Interviewer: The starting design is this nanobody: QVQLQESGGGLVQAGGSLRLSCAASGFKFKVFVMGWYRQAPGKEREFVAAIAPNGVTVYADSVKGRFTISRDNAKNTVYLQMNSLKPEDTAVYYCAAADGVILLGNAYWGQGTQVTVSS

Its target is a putative RNase H-like HicB family nuclease from Dielma fastidiosa: MLGKFYYPAVFTIADDGITVTYPDFDFIVTQGMNLQEAFEKAEEALGIGIADYLERGIMPPAASDILKYKTSENTYTALISIDMDEWTKTYSTKSIRKNVTLPAWLNQLAEKENINFSSLLQEALLQKMGLSKRHQ

Predicted starting complex, target first:
């Protein structure tokens, strides 16, 4: 049981999109082209951020009081809720560990280039299967 | 092939400035979140700054007011202007890219550039 989480999100409206940030997660920034997409991205980003904490065995920070955040002309705040039990069933970013073997020369080159093995493998599998990433 | 190449690192005295650059290729740069992380010896890689496609920025508290992240979508390049440098800013600085949140397991990473701040 992972439970439900609620965090204030700050939406910053600009001519070319709506950016979402979280006061409680200084590493989260994402963007939608319109309000609906921005809310969808906010939920996805929150799920990813919380999952990262939980996978490391660390509790996420306590949520800030939304009433403490002043809005400006182009910003507003909203509580974003997420049910992590449902999120992990449907939209989980949890990686399943796979052991693979590569020629030593290829592995050394890839590590030197800081290749993201998991992302590259996922992209290759999706392409082979004729699928796109989950968000389109 | 995704590639991120950092440059601009070096040795600088405390109070000085450096500007890091990260040239990117192999992905649609203008729709990616770009950012900088850093790693000091014996410590975990830590967040420094990130910038959304539309230019909205976020910063770690330890660098707010001193560091500025920016991007040039025409040149597929992200920059980190570091002012008022302190010895505790000494680290390898990594450029990172993701189509969402930048986290270690789901981002593209550069090889890093060393920044050393002496007293």

How does the nanobody sit, numbering each chain sequentially rather than by an antibody scheme?

Designer: All structures and binding effects here come from computation, not experiment. CDR2 lies on the target's strands: P53 meets target Q31, N54 hydrogen-bonds to T19 and Q31, V56 touches T12 and T19, and V58 covers T21 and V29. In CDR3, V101 rests on target F27, I28 and A45, and L103 on F27, I48 and D52, spanning a loop and a helix. Framework F47 meets target D26 and F27.

Interviewer: What does A to S at position 107 do?

Designer: It is predicted to be tolerated, with no real change, so the baseline stays. This CDR3 alanine only grazes target N116. The pose shifts, and serine finds no lasting partner.

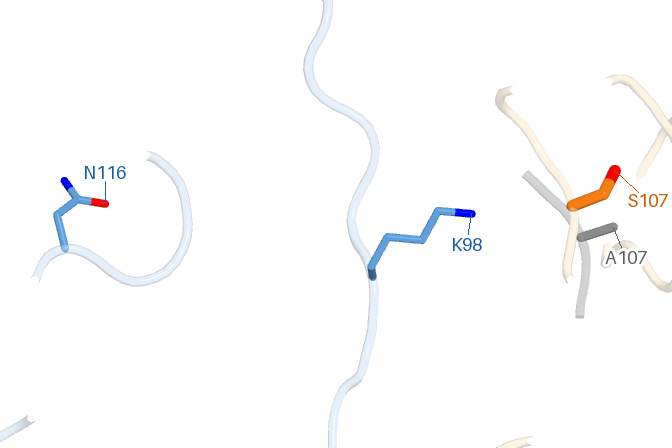
A to S at position 107 near target K98 and N116, with the old side chain gray, the new orange and the target blue. Each close-up shows one of several predicted models, with close polar atoms joined by dashes; the text counts only contacts that most of the models share.

Interviewer: And P to A at position 53 with G to T at position 100?

Designer: This mutant is superior by the score and becomes the baseline. In a shifted pose, A53 adds a backbone hydrogen bond to target Q31. Where glycine brushed the target, T100 makes a backbone bond to T30, bonds to K41 and E44, and lies against E44 and A45. Securing the strand probably helps, but neither mutation can take sole credit.

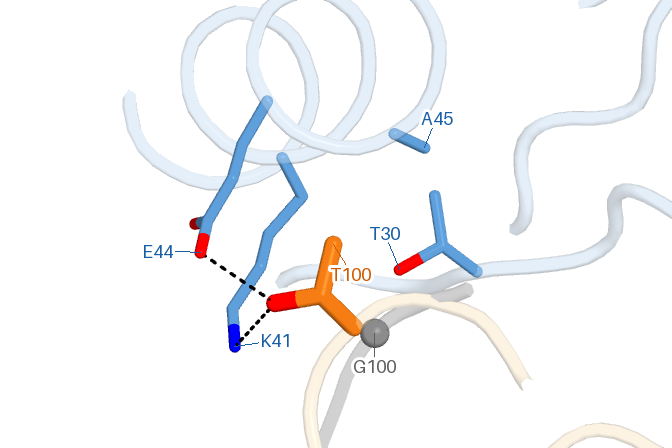
G to T at position 100, with target T30, K41, E44 and A45.

Interviewer: V to W at position 58, plus A to Q at position 107?

Designer: It is far less likely to bind, by the model. No reliable pose emerges, so contacts cannot explain it. Tryptophan may be too large for valine's place on target T21 and V29.

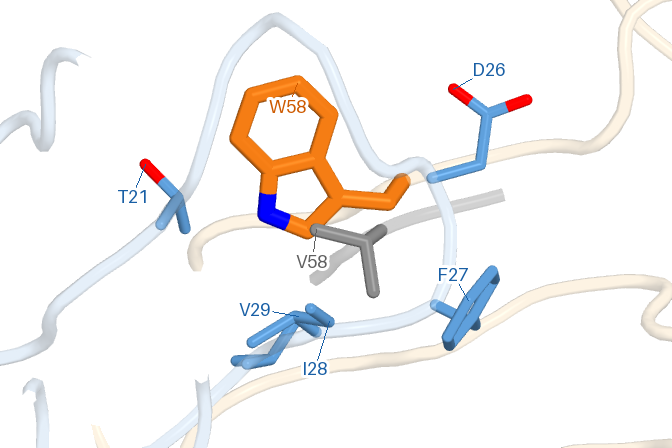
V to W at position 58, with target T21, D26, F27 and V29.

Interviewer: What about F to L at position 32 with V to W at position 58?

Designer: The pair is predicted to be very damaging. L32 touches more target strand than phenylalanine did, but W58 leaves target T21 for D26 and F27. The pose moves, and binder V31 and A53 lose their backbone bonds to target Q31. Bulk at 58 is again a suspect.

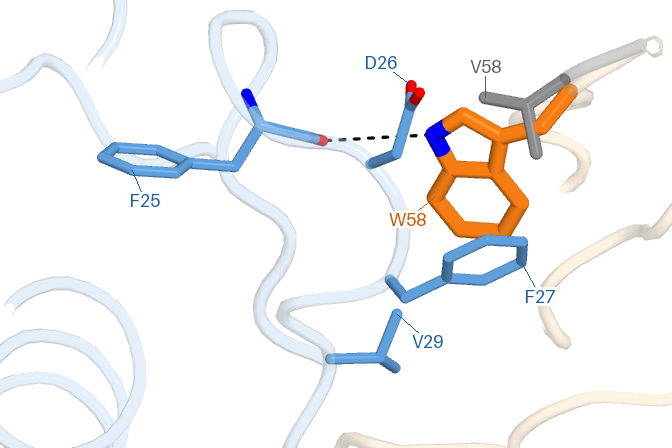
V to W at position 58, with target F25, D26, F27 and V29.

Interviewer: N to P at position 54?

Designer: That is predicted to be advantageous, and it is carried forward. Asparagine's hydrogen bond to target T19 gives way to proline resting on D16 and G17. Binder K30 gains a backbone bond to target Q31, and binder A52 settles against T19 and Q31. Proline restricts the backbone, perhaps holding CDR2 in a shape that fits.

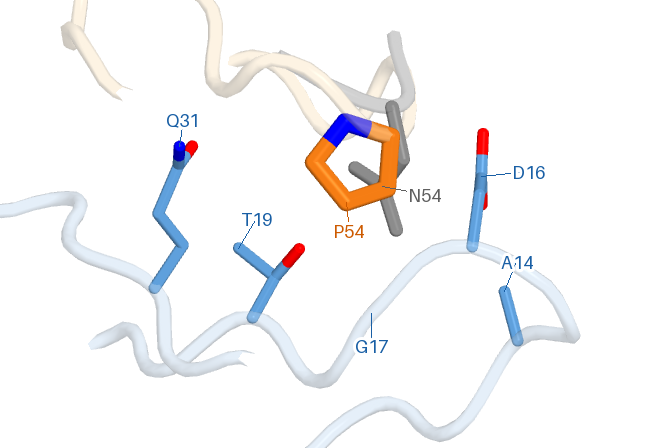
N to P at position 54, with target D16, G17, T19 and Q31.

Interviewer: And T to P at position 100?

Designer: It is inferior by the score. Proline keeps the backbone bond to target T30 and the helix contacts, while binder D99 trades a backbone bond to target K41 for a salt bridge. That does not clearly explain the decline.

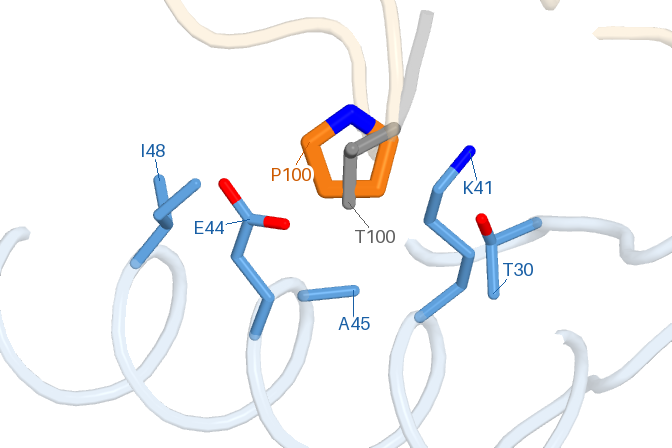
T to P at position 100, with target T30, K41, E44 and I48.

Interviewer: T to Q at position 100?

Designer: This mutant is less likely to bind, by the model. Glutamine hydrogen-bonds to target E44 but loses threonine's contact with A45. A compact side chain may fit the helix better.

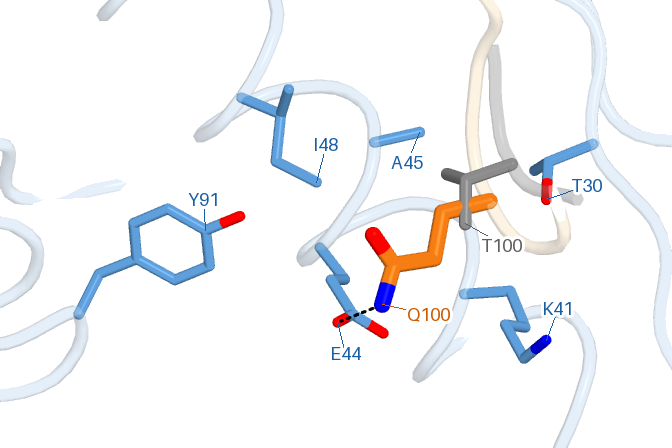
T to Q at position 100, with target T30, E44, A45 and I48.

Interviewer: Suppose V to F at position 58 accompanies T to Q at position 100?

Designer: That is far inferior by the score, and no dependable pose remains. Glutamine alone costs less, which suggests that an aromatic ring fits poorly where valine meets target T21 and V29.

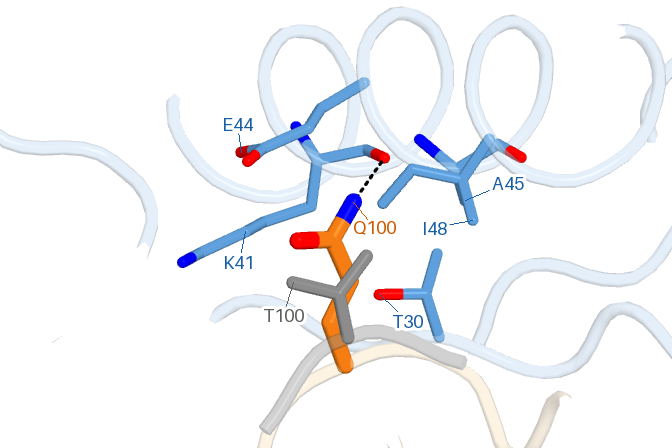
T to Q at position 100, with target T30, K41, E44 and A45.

Interviewer: V to N at position 58 and V to R at position 101?

Designer: Together they are predicted to be severely damaging. The pose shifts, and N58 abandons target T21 and V29 to bond with the D26 backbone. R101 leaves target I28, A45 and I48 for a salt bridge with target E44. The polar links apparently cannot replace the lost hydrophobic packing.

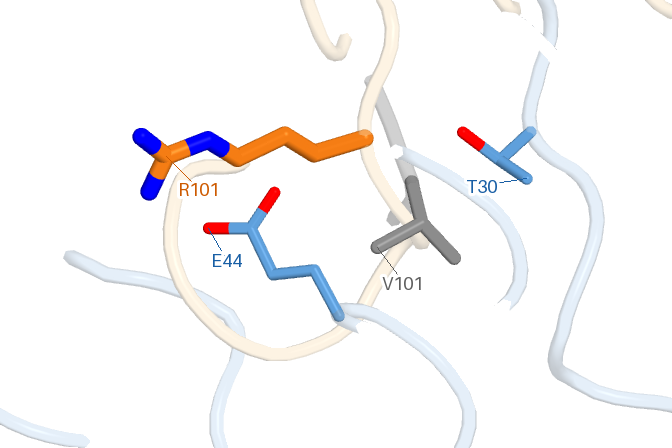
V to R at position 101, with target T30 and E44.

Interviewer: How does V to N at position 33 fare?

Designer: It is much less likely to bind, by the model. This CDR1 valine sits against target V29. Asparagine instead bonds to that residue's backbone and to Q31, while binder K30 loses its own bond to Q31. Burying an amide means stripping away water, a cost these bonds may not repay.

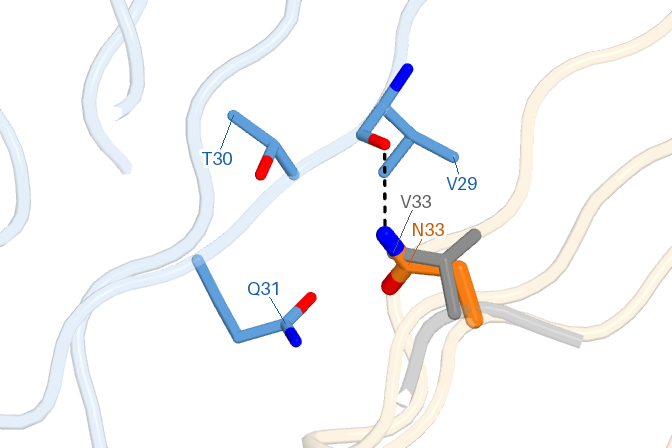
V to N at position 33, with target V29, T30 and Q31.

Interviewer: K to S at position 30 with L to G at position 103?

Designer: By the score, it is far inferior. Position 30 loses its backbone bond to target Q31, and glycine cannot cover target F27, I48 and D52 as leucine does. Binder L104 takes up part of that patch, seemingly without making up for both losses.

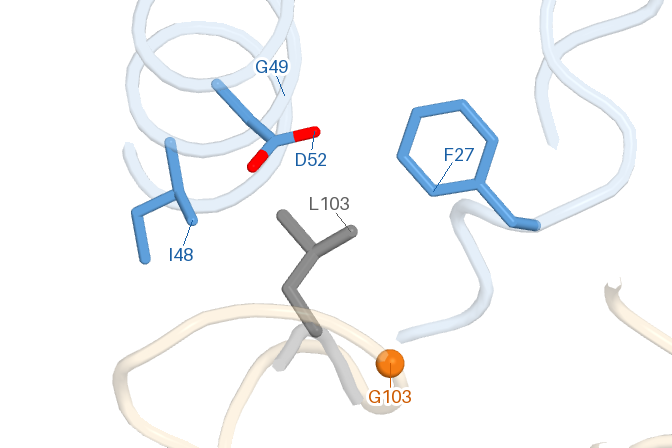
L to G at position 103, with target F27, I48, G49 and D52.

Interviewer: V to A at position 31 and F to Y at position 32?

Designer: The mutant is more likely to bind, by the model, and both mutations join the baseline. These CDR1 positions only skim target Q31 before and after, so the contacts leave the gain unexplained.

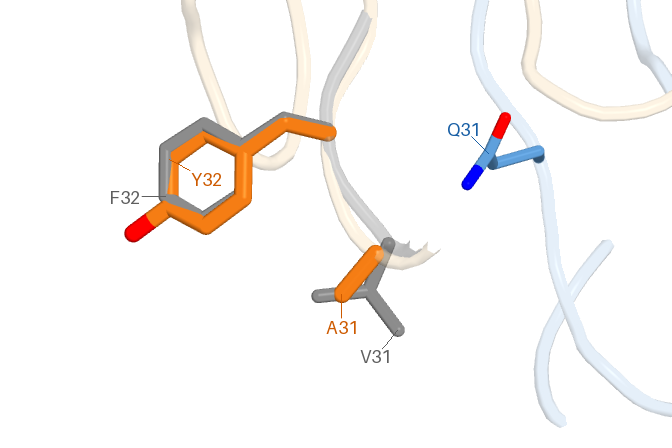
V to A at position 31 and F to Y at position 32, with target Q31.

Interviewer: P to N at position 54, together with V to R at position 101?

Designer: That is predicted to be highly damaging. N54 regains the bond to target T19 but leaves D16 and G17. Of valine's target partners I28, A45 and I48, arginine retains only I48.

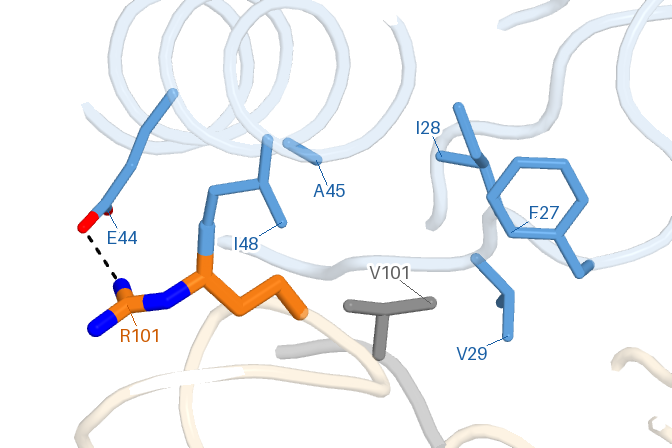
V to R at position 101, with target I28, E44, A45 and I48.

Interviewer: And V to R at position 101 alone?

Designer: It too is far inferior by the score, so arginine suffices for a large loss. Again it keeps only target I48, while binder T100 loses target A45 and I48, and binder L103 loses D52. A long, charged side chain on this nonpolar patch seems to unseat its neighbors.

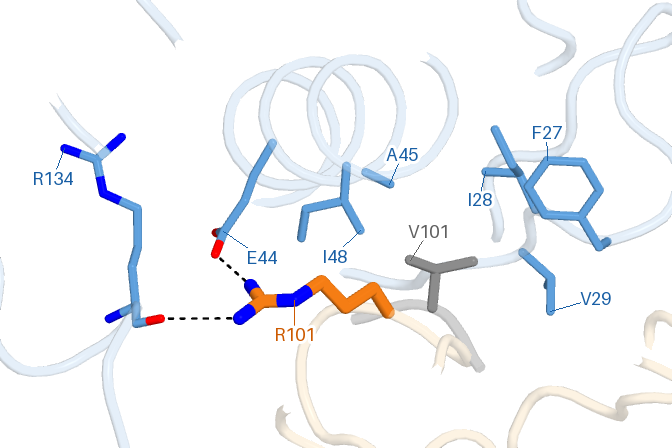
V to R at position 101, with target F27, I28, A45 and I48.

Interviewer: P to N at position 54 with L to G at position 103?

Designer: The model makes this one less likely to bind. N54 swaps proline's loop contacts for the bond to target T19, and G103 loses hold of target F27, I48 and D52. Either could contribute.

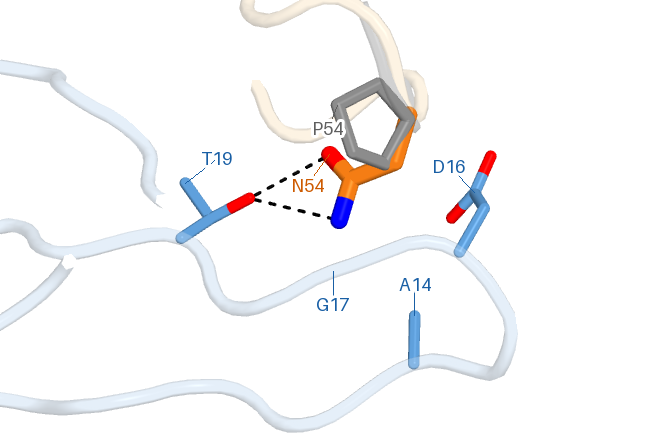
P to N at position 54, with target A14, D16, G17 and T19.

Interviewer: What happens with K to Y at position 30?

Designer: It is predicted to be damaging. Tyrosine preserves the backbone bond to target Q31 and adds packing and hydrogen bonds at D16, so the contacts offer no clear reason.

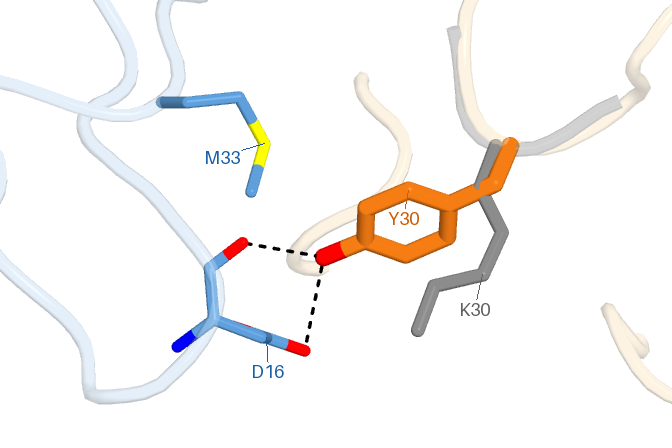
K to Y at position 30, with target D16 and M33.

Interviewer: P to N at position 54 and V to I at position 101?

Designer: This pair is inferior by the score. Isoleucine keeps valine's target partners, I28, A45 and I48, while N54 moves from target D16 and G17 to A14 and T19. Losing proline is a plausible cause, though isoleucine's own effect is unknown.

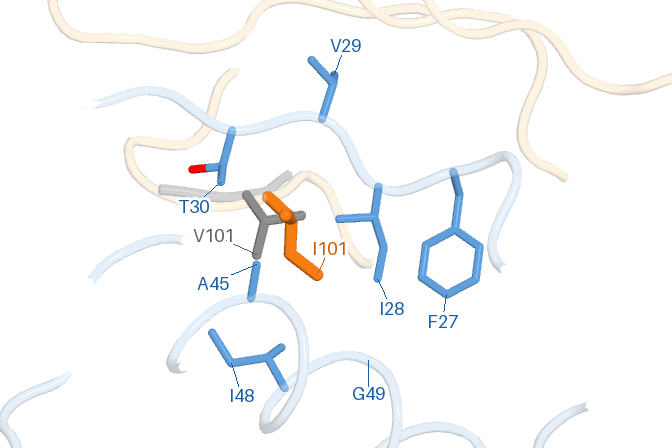
V to I at position 101, with target I28, A45 and I48.

Interviewer: Which design comes out best overall?

Designer: The baseline carrying A31, Y32, A53, P54 and T100: QVQLQESGGGLVQAGGSLRLSCAASGFKFKAYVMGWYRQAPGKEREFVAAIAAPGVTVYADSVKGRFTISRDNAKNTVYLQMNSLKPEDTAVYYCAAADTVILLGNAYWGQGTQVTVSS

By the model, it is far more likely to bind than the starting design, and its interface is confidently predicted.

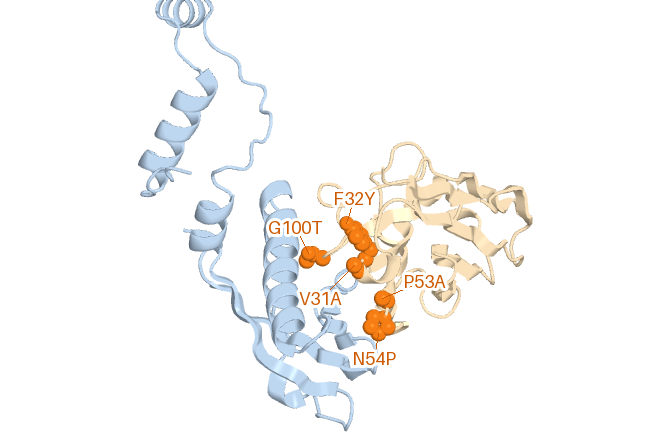
The final complex, with the target pale blue, the binder pale orange and the mutated side chains as orange spheres.

Interviewer: So what does this target want from a binder?

Designer: The predictions favor backbone hydrogen bonds to the target's T30 and Q31, made by binder K30, A53 and T100, with compact hydrophobic side chains around them. That means valines at 33 and 58 on target V29, valine at 101 on I28, A45 and I48, and leucine at 103 over F27, I48 and D52. They prefer proline to asparagine at 54, threonine to proline or glutamine at 100, and lysine to tyrosine at 30. Alanine at 31 and tyrosine at 32 help as a pair.

They disfavor asparagine at 33 and arginine at 101. Aromatic or polar residues at 58 and glycine at 103 also look harmful, though these appear only in double mutants. On this surface, an extra hydrogen bond or salt bridge is generally predicted to be a poor trade for close nonpolar packing.